The target was a heavy metal-associated domain-containing protein from Ferrovibrio sp.

Target sequence: MLRIFVQNMTCGGCEKKIREGLSGIAGVEGVTVDRSQKRVHVVGPATEEEVIEIIKALGFSAEVLPARGSD

Starting minibinder sequence: SELRRLLREIERAIAENKDFVREFRGGEKGIKEIERLRSLLRRAARRFPRRARRYLRRLGGRDDEEAFIILIVALHLIARAIRRALRREQHQ

Predicted complex (target, then binder):
């Protein structure tokens, strides 16, 4: 699972745009957006590079976060 | 080459739509731009049929903001594929 911080994700329309854009990438099986924490979680075998490129193409910043928790 | 020309057209279309990505507006301008991008994606389908066809099916005949976003995403990913193909062409 990819965890991405999006500094400039500040509005409800931003969430929809990110969902729609990422759901088009081959290998994306799920997208969760947490607007309060400005985080996007992407499930599936999609490449990190493609996901980051698309988030930036939609006008957002993208910083990959390290894996969290009980691994 | 034909791929280089296609890449330049895709990159230009992406650059010209930066403001529209931020704030899409429907109406005549939006519909015309969506049709332009759809036409470009159809041309890409000649070289990348599986990738382009996937996005064209998802689009259908839509002309709203979601269609515009799908088109921009599809073109970005195809441009990435073209750049990869051109690197291979140079190495022969």
């Amino acid at each position: 699972m990819l965890r991405i911080f999006v500094q400039n994700m500040t509005c409800g329309g931003c969430e929809k745009k990110i969902r729609e854009g990422l759901s088009g990438i081959a290998g994306v099986e799920g997208v969760t957006v947490d607007r309060s924490q400005k985080r996007v979680h992407v499930v599936g075998p999609a490449t990190e590079e493609e996901v980051i490129e698309i988030i930036k193409a939609l006008g957002f910043s993208a910083e990959v976060l390290p894996a969290r928790g009980s691994d | 080459s034909e791929l280089r020309r296609l890449l330049r057209e895709i990159e230009r279309a992406i650059a010209e739509n930066k403001d529209f990505v931020r704030e899409f507006r429907g109406g005549e301008k939006g519909i015309k731009e969506i049709e332009r991008l759809r036409s470009l994606l159809r041309r890409a389908a000649r070289r990348f049929p599986r990738r382009a066809r996937r996005y064209l099916r998802r689009l259908g005949g839509r002309d709203d903001e979601e269609a515009f976003i799908i088109l921009i995403v599809a073109l970005h990913l195809i441009a990435r594929a073209i750049r990869r193909a051109l690197r291979r062409e140079q190495h022969q």

All structures and changes in binding described here were computed, and none was checked by experiment.

## Variant 1: I31A

With I31A, binding was predicted to be comparable to that of the starting design, which remained the current lead. Position 31, in binder helix 2, made no steady target contact as either isoleucine or alanine, so shortening the side chain apparently took nothing from the interface.

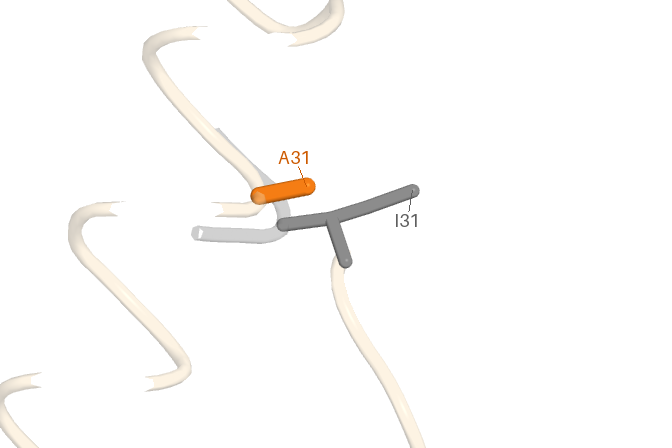
Close-up of I31A, with the old side chain in gray and the new in orange; target residues, blue in the close-ups, are too distant to appear here. These views use one predicted model apiece and draw its polar contacts as dashes; only those that persist from model to model count as bonds in the text.

## Variant 2: R83F

For the R83F variant, the modelled interface bound far worse. R83, in binder helix 4, had only grazed target E53, yet with phenylalanine the binder could not be placed reliably. Losing a positive charge near an acidic surface may have contributed, but so slight a contact did not explain so large an effect.

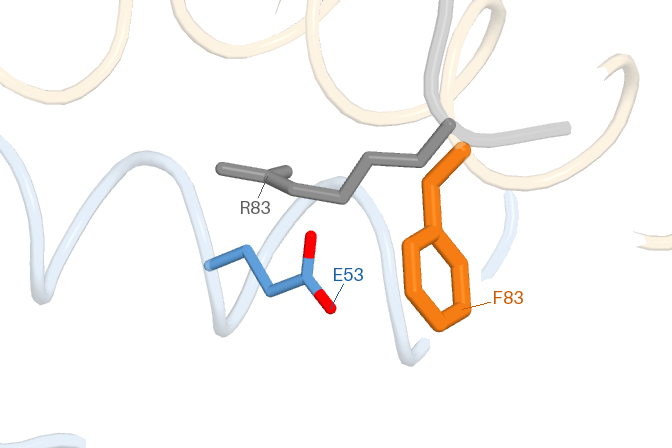
Close-up of R83F with target E53.

## Variant 3: H76F

The H76F variant's predicted affinity decreased. H76, in binder helix 4, had rested against target A57, and the replacement left the binding geometry uncertain. With target E50 and E53 nearby, this site may suit a polar ring better than a purely hydrophobic one.

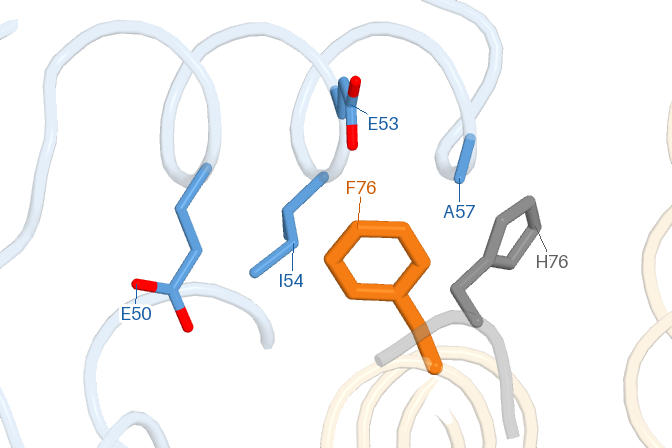
Close-up of H76F with target E50, E53, I54 and A57.

## Variant 4: R54E

Computationally, the binder carrying R54E bound unfavorably compared with the current lead. R54, in binder helix 3, had hydrogen-bonded to the backbone of target G24 and lain against A26. No dependable complex emerged with glutamate, which is shorter and cannot ordinarily donate a hydrogen bond to a backbone carbonyl.

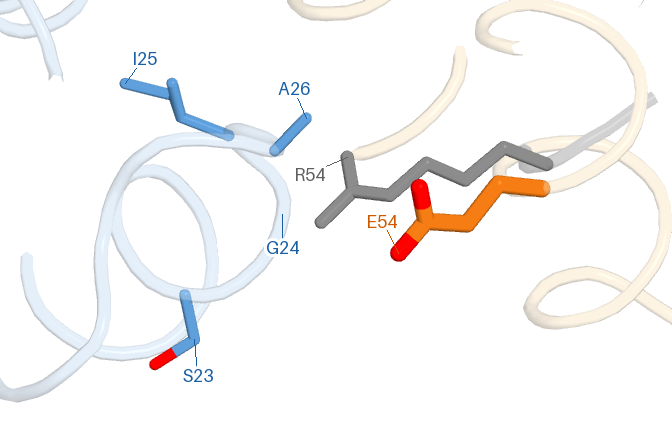
Close-up of R54E with target S23, G24, I25 and A26.

## Variant 5: R80K

The expected effect of R80K on affinity was detrimental. R80, in binder helix 4, had packed against target E49 and E50 and formed salt bridges with E49 and E53. Lysine preserved the charge but gave no well-defined binding mode, suggesting that arginine's reach and broad guanidinium group were needed to span this acidic cluster.

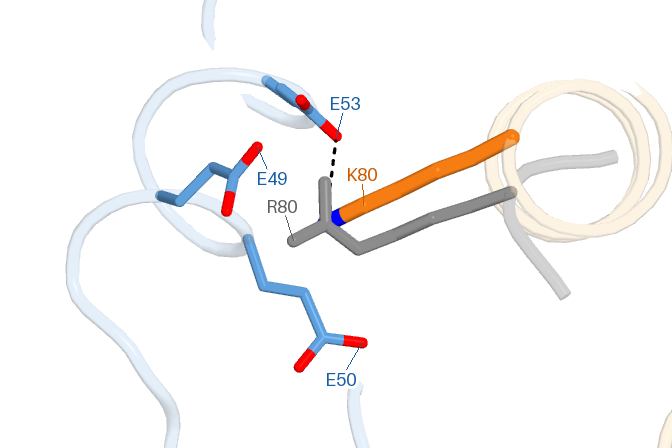
Close-up of R80K with target E49, E50 and E53.

## Variant 6: L77F

L77F was a heavy loser in predicted binding. L77, in binder helix 4, had nestled among target I25, E50 and I54, whereas the phenylalanine variant could not be docked with confidence. A rigid, flat ring probably fitted this largely hydrophobic site less well than the branched leucine.

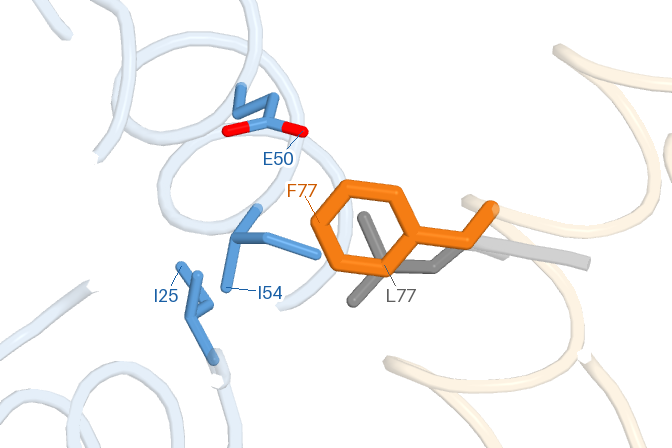
Close-up of L77F with target I25, E50 and I54.

## Variant 7: V21I

When V21I was made, binding was predicted to stay about the same, and the replacement was not kept. At this position in binder helix 1, both residues made a backbone hydrogen bond to target K17 and touched L58. The extra carbon seemed to be accommodated without adding anything useful.

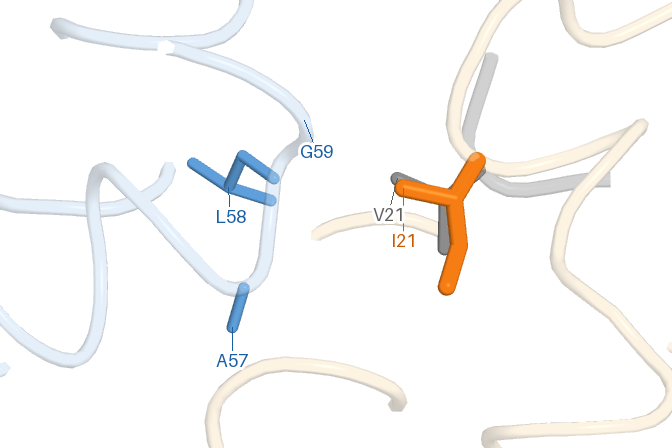
Close-up of V21I with target A57, L58 and G59.

## Variant 8: I69E

For the I69E variant, computed binding at the interface was far worse. I69, in binder helix 4, had sat against target K17, E20 and L58, and no convincing arrangement was found with glutamate. The replacement presumably removed hydrophobic packing while forcing a negative charge close to target E20.

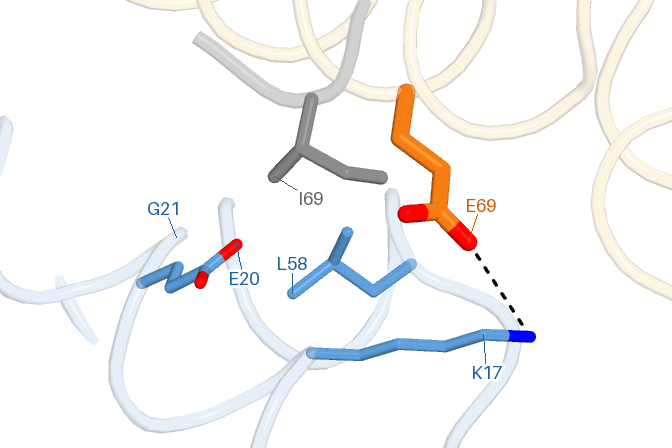
Close-up of I69E with target K17, E20, G21 and L58.

## Variant 9: V73P

The V73P variant's modelled affinity fell. V73, within binder helix 4, had packed against target G21 and I54, and proline left the binder's position unresolved. Because proline lacks the amide hydrogen that sustains a helix, it may have distorted the segment carrying much of the interface.

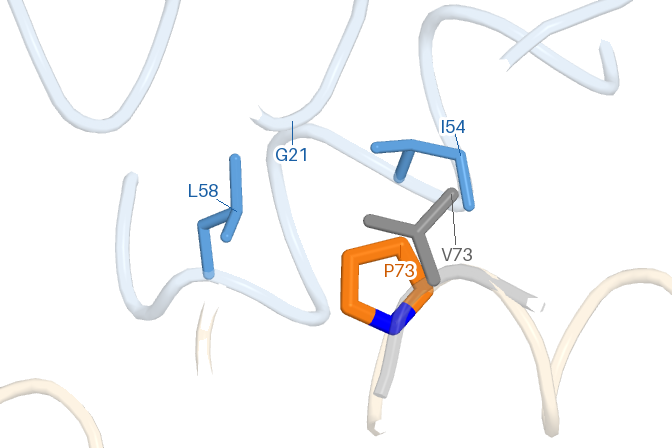
Close-up of V73P with target G21, I54 and L58.

## Variant 10: R54K

Computationally, the R54K binder compared unfavorably with the current lead. Arginine's contacts with target G24 and A26 gave way to an uncertain complex, as they had with glutamate. Positive charge alone thus appeared insufficient, pointing to the guanidinium group's hydrogen-bonding geometry as the useful feature.

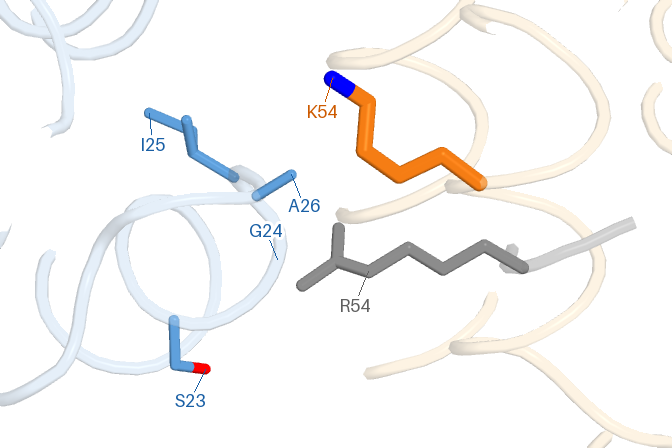
Close-up of R54K with target S23, G24, I25 and A26.

## Variant 11: I72Y

The predicted effect of I72Y on affinity was beneficial, and this variant became the current lead. I72, in binder helix 4, had made no lasting target contact, whereas tyrosine reached target A57. The ring probably widened the packed surface enough to outweigh the loss of binder Y55's hydrogen bond to the target G24 backbone.

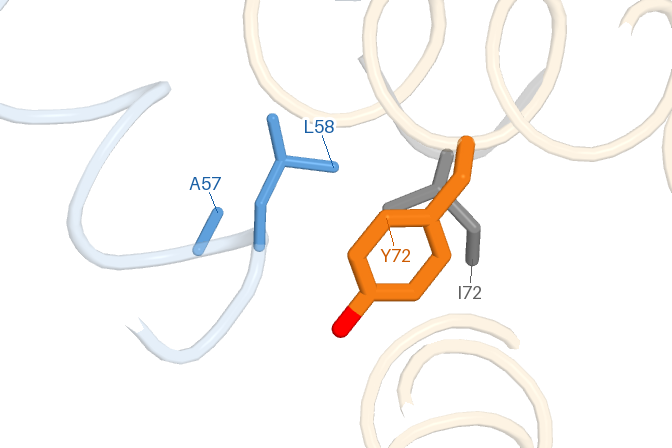
Close-up of I72Y with target A57 and L58.

## Variant 12: L77W

L77W lost to the current lead, now carrying I72Y, in predicted binding. Tryptophan retained leucine's contacts with target I25, E50 and I54. Binder R62 and D63 gained salt bridges with target E20 and K16, respectively, and binder V73 reached target L58, but binder R80 stopped packing against target E50. These shifts suggested a poorer fit for the ring, although the contacts alone did not explain the decline.

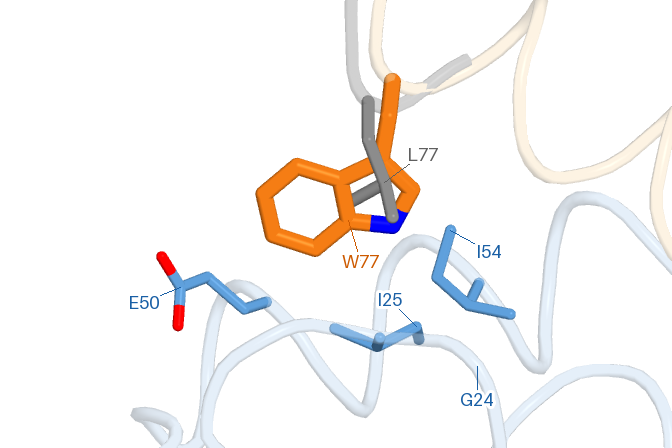
Close-up of L77W with target G24, I25, E50 and I54.

## Variant 13: I69E

When I69E was made in the I72Y background, binding was predicted to be far poorer. Isoleucine's packing against target K17, E20 and L58 was again replaced by an unreliable complex. The added tyrosine evidently could not offset a charge at this partly hydrophobic site.

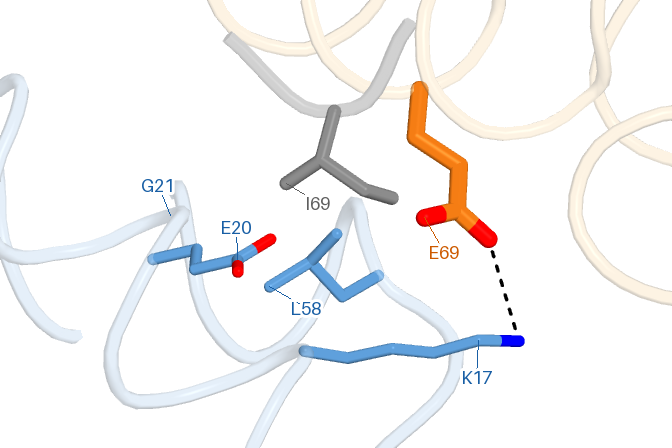
Close-up of I69E in the I72Y background with target K17, E20, G21 and L58.

## Variant 14: V21Y

For the V21Y variant, the interface was computed to bind far worse. Tyrosine still touched target L58, but the backbone hydrogen bonds from binder positions 21 and 22 to target K17 disappeared, as did binder I69's contact with target L58. Since isoleucine had been tolerated, the much larger ring probably displaced this part of the binder.

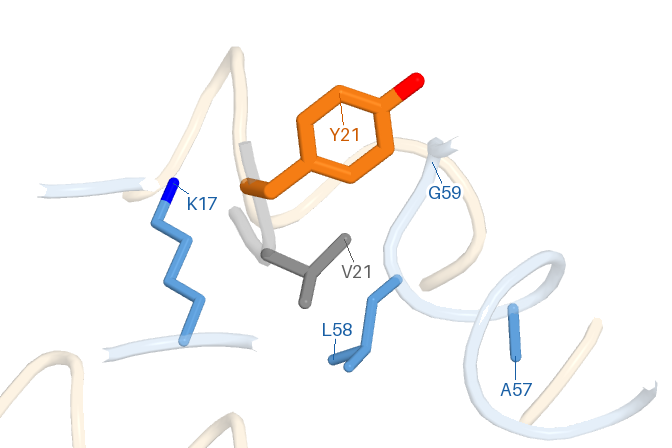
Close-up of V21Y with target K17, A57, L58 and G59.

## Variant 15: V21P

The V21P variant's predicted affinity was maintained, and valine was retained. Proline kept the backbone hydrogen bond to target K17 and the contact with L58, and also touched G59. Binder R62 gained a salt bridge with target E20, while the binder lost R22's hydrogen bond to target K17 and the packing of E66 and I69 against target E20 and L58, respectively. Position 21 therefore seemed to accept various compact nonpolar residues.

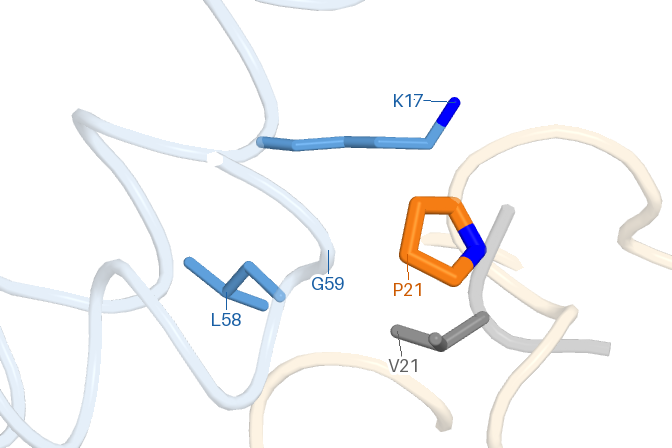
Close-up of V21P, with the old binder laid onto the new pose, showing target K17, L58 and G59.

## Variant 16: R80W

Computationally, the binder carrying R80W bound less favorably than the current lead. Tryptophan lay against target E49, E50 and E53 but could not form arginine's salt bridges, and binder Y55's restored hydrogen bond to target G24 did not compensate. Together with R80K, this suggested that the site needed both arginine's charge and its shape.

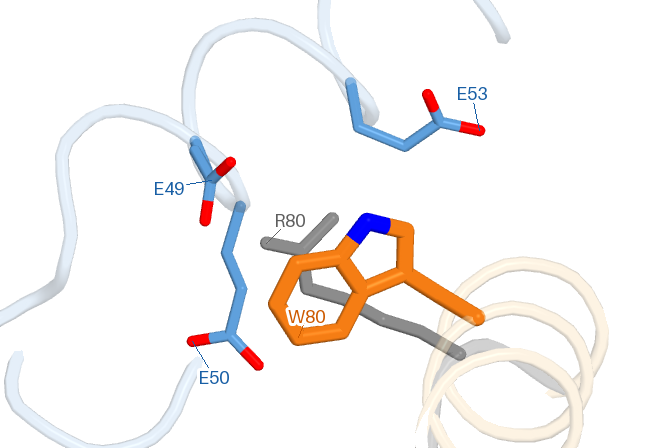
Close-up of R80W with target E49, E50 and E53.

## Variant 17: Y55N

The expected effect of Y55N on affinity was strongly beneficial, and it joined I72Y in the current lead. Y55, in binder helix 3, had only leaned on target G24, whereas asparagine hydrogen-bonded to its backbone. Neighboring binder R54 gained hydrogen bonds to the backbones of target S23 and I25. Binder R62 formed a salt bridge with target E20, which binder E66 no longer packed against. The smaller polar side chain probably let helix 3 settle more closely onto the exposed target backbone.

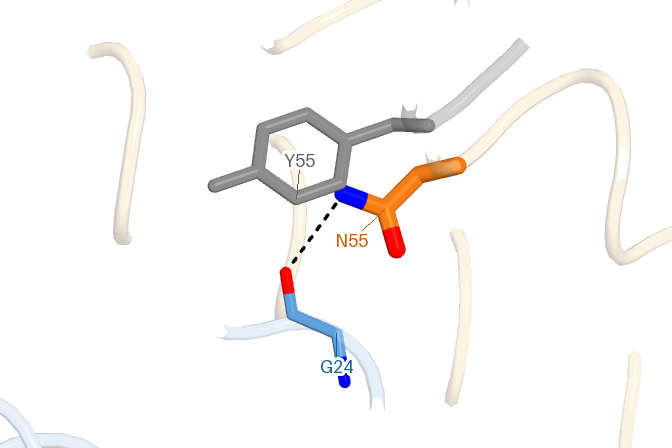
Close-up of Y55N with target G24.

## Variant 18: E35P

E35P was a winner in predicted binding and was added to the current lead. Neither residue at this position in binder helix 2 made steady target contact. Elsewhere, binder F24 reached target C11, and binder R54 packed against target G24 and I25. Binder R22 lost its backbone hydrogen bond to target K17, and binder R62 and D63 lost their salt bridges with target E20 and K16. Proline may have subtly reshaped the binder, but the contacts did not establish why it helped.

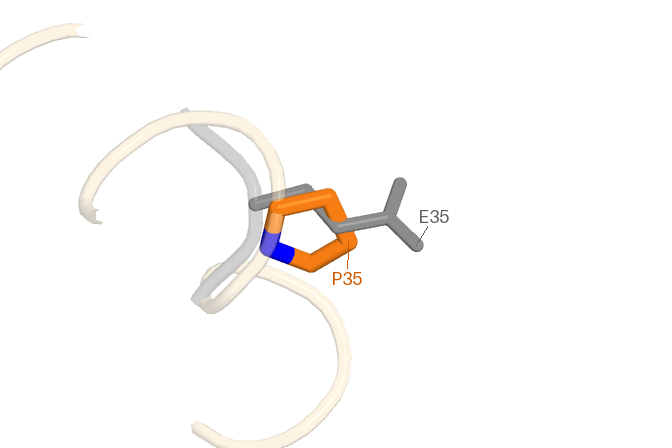
Close-up of E35P, with no target residue near enough to be drawn.

## Variant 19: L77M

With L77M, binding was predicted to be poorer, so leucine stayed. Methionine kept the contacts with target I25 and I54 and added one with E50, so lost contacts did not account for the result. As flexible methionine and the aromatic replacements all fell short, the site appeared to favor leucine's particular branched shape.

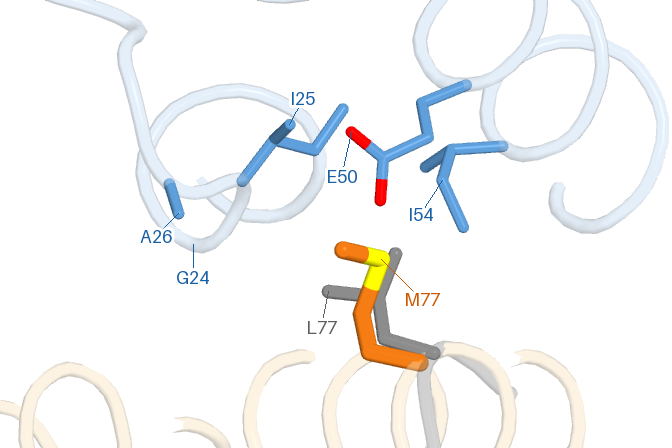
Close-up of L77M with target G24, I25, A26, E50 and I54.

## Final design and target preferences

The best design combined E35P, Y55N and I72Y. Its interface was modelled with confidence, and it was predicted to bind far better than the starting design.

Final sequence: SELRRLLREIERAIAENKDFVREFRGGEKGIKEIPRLRSLLRRAARRFPRRARRNLRRLGGRDDEEAFIILYVALHLIARAIRRALRREQHQ

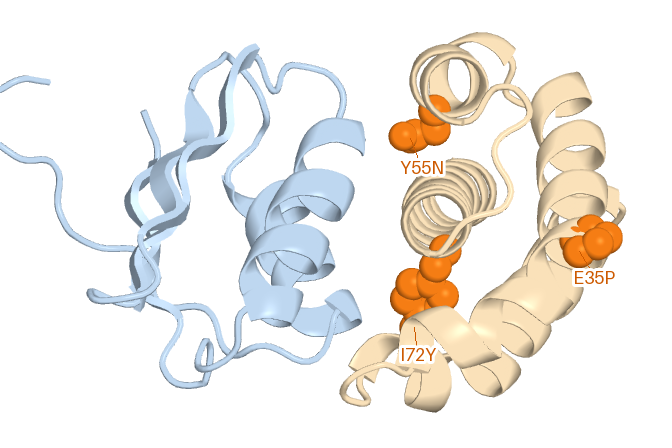
The whole final complex, with the target in pale blue, the binder in pale orange and the side chains that differ from the start as orange spheres.

The predictions favored a binder whose helix 4 presented aliphatic side chains to the target's helices: I69 against target K17 and E20, V73 against target G21 and I54, and L77 against target I25 and I54. Beside these, tyrosine at binder position 72 and histidine at 76 suited target A57. The acidic cluster of target E49, E50 and E53 favored arginine at binder position 80, with arginine also preferred to phenylalanine at 83.

The exposed target backbone around S23 to V28 favored hydrogen-bond donors from binder helix 3, specifically arginine at 54 and the smaller asparagine at 55. Near target K17 and L58, binder position 21 accepted valine, isoleucine or proline. Proline at binder position 35 appeared to help indirectly.

The predictions argued against lysine in place of arginine at binder position 54 or 80, negative charge at 54 or 69, and proline at 73. They also disfavored methionine at 77 and the aromatic replacements tried at 21, 76, 77, 80 and 83.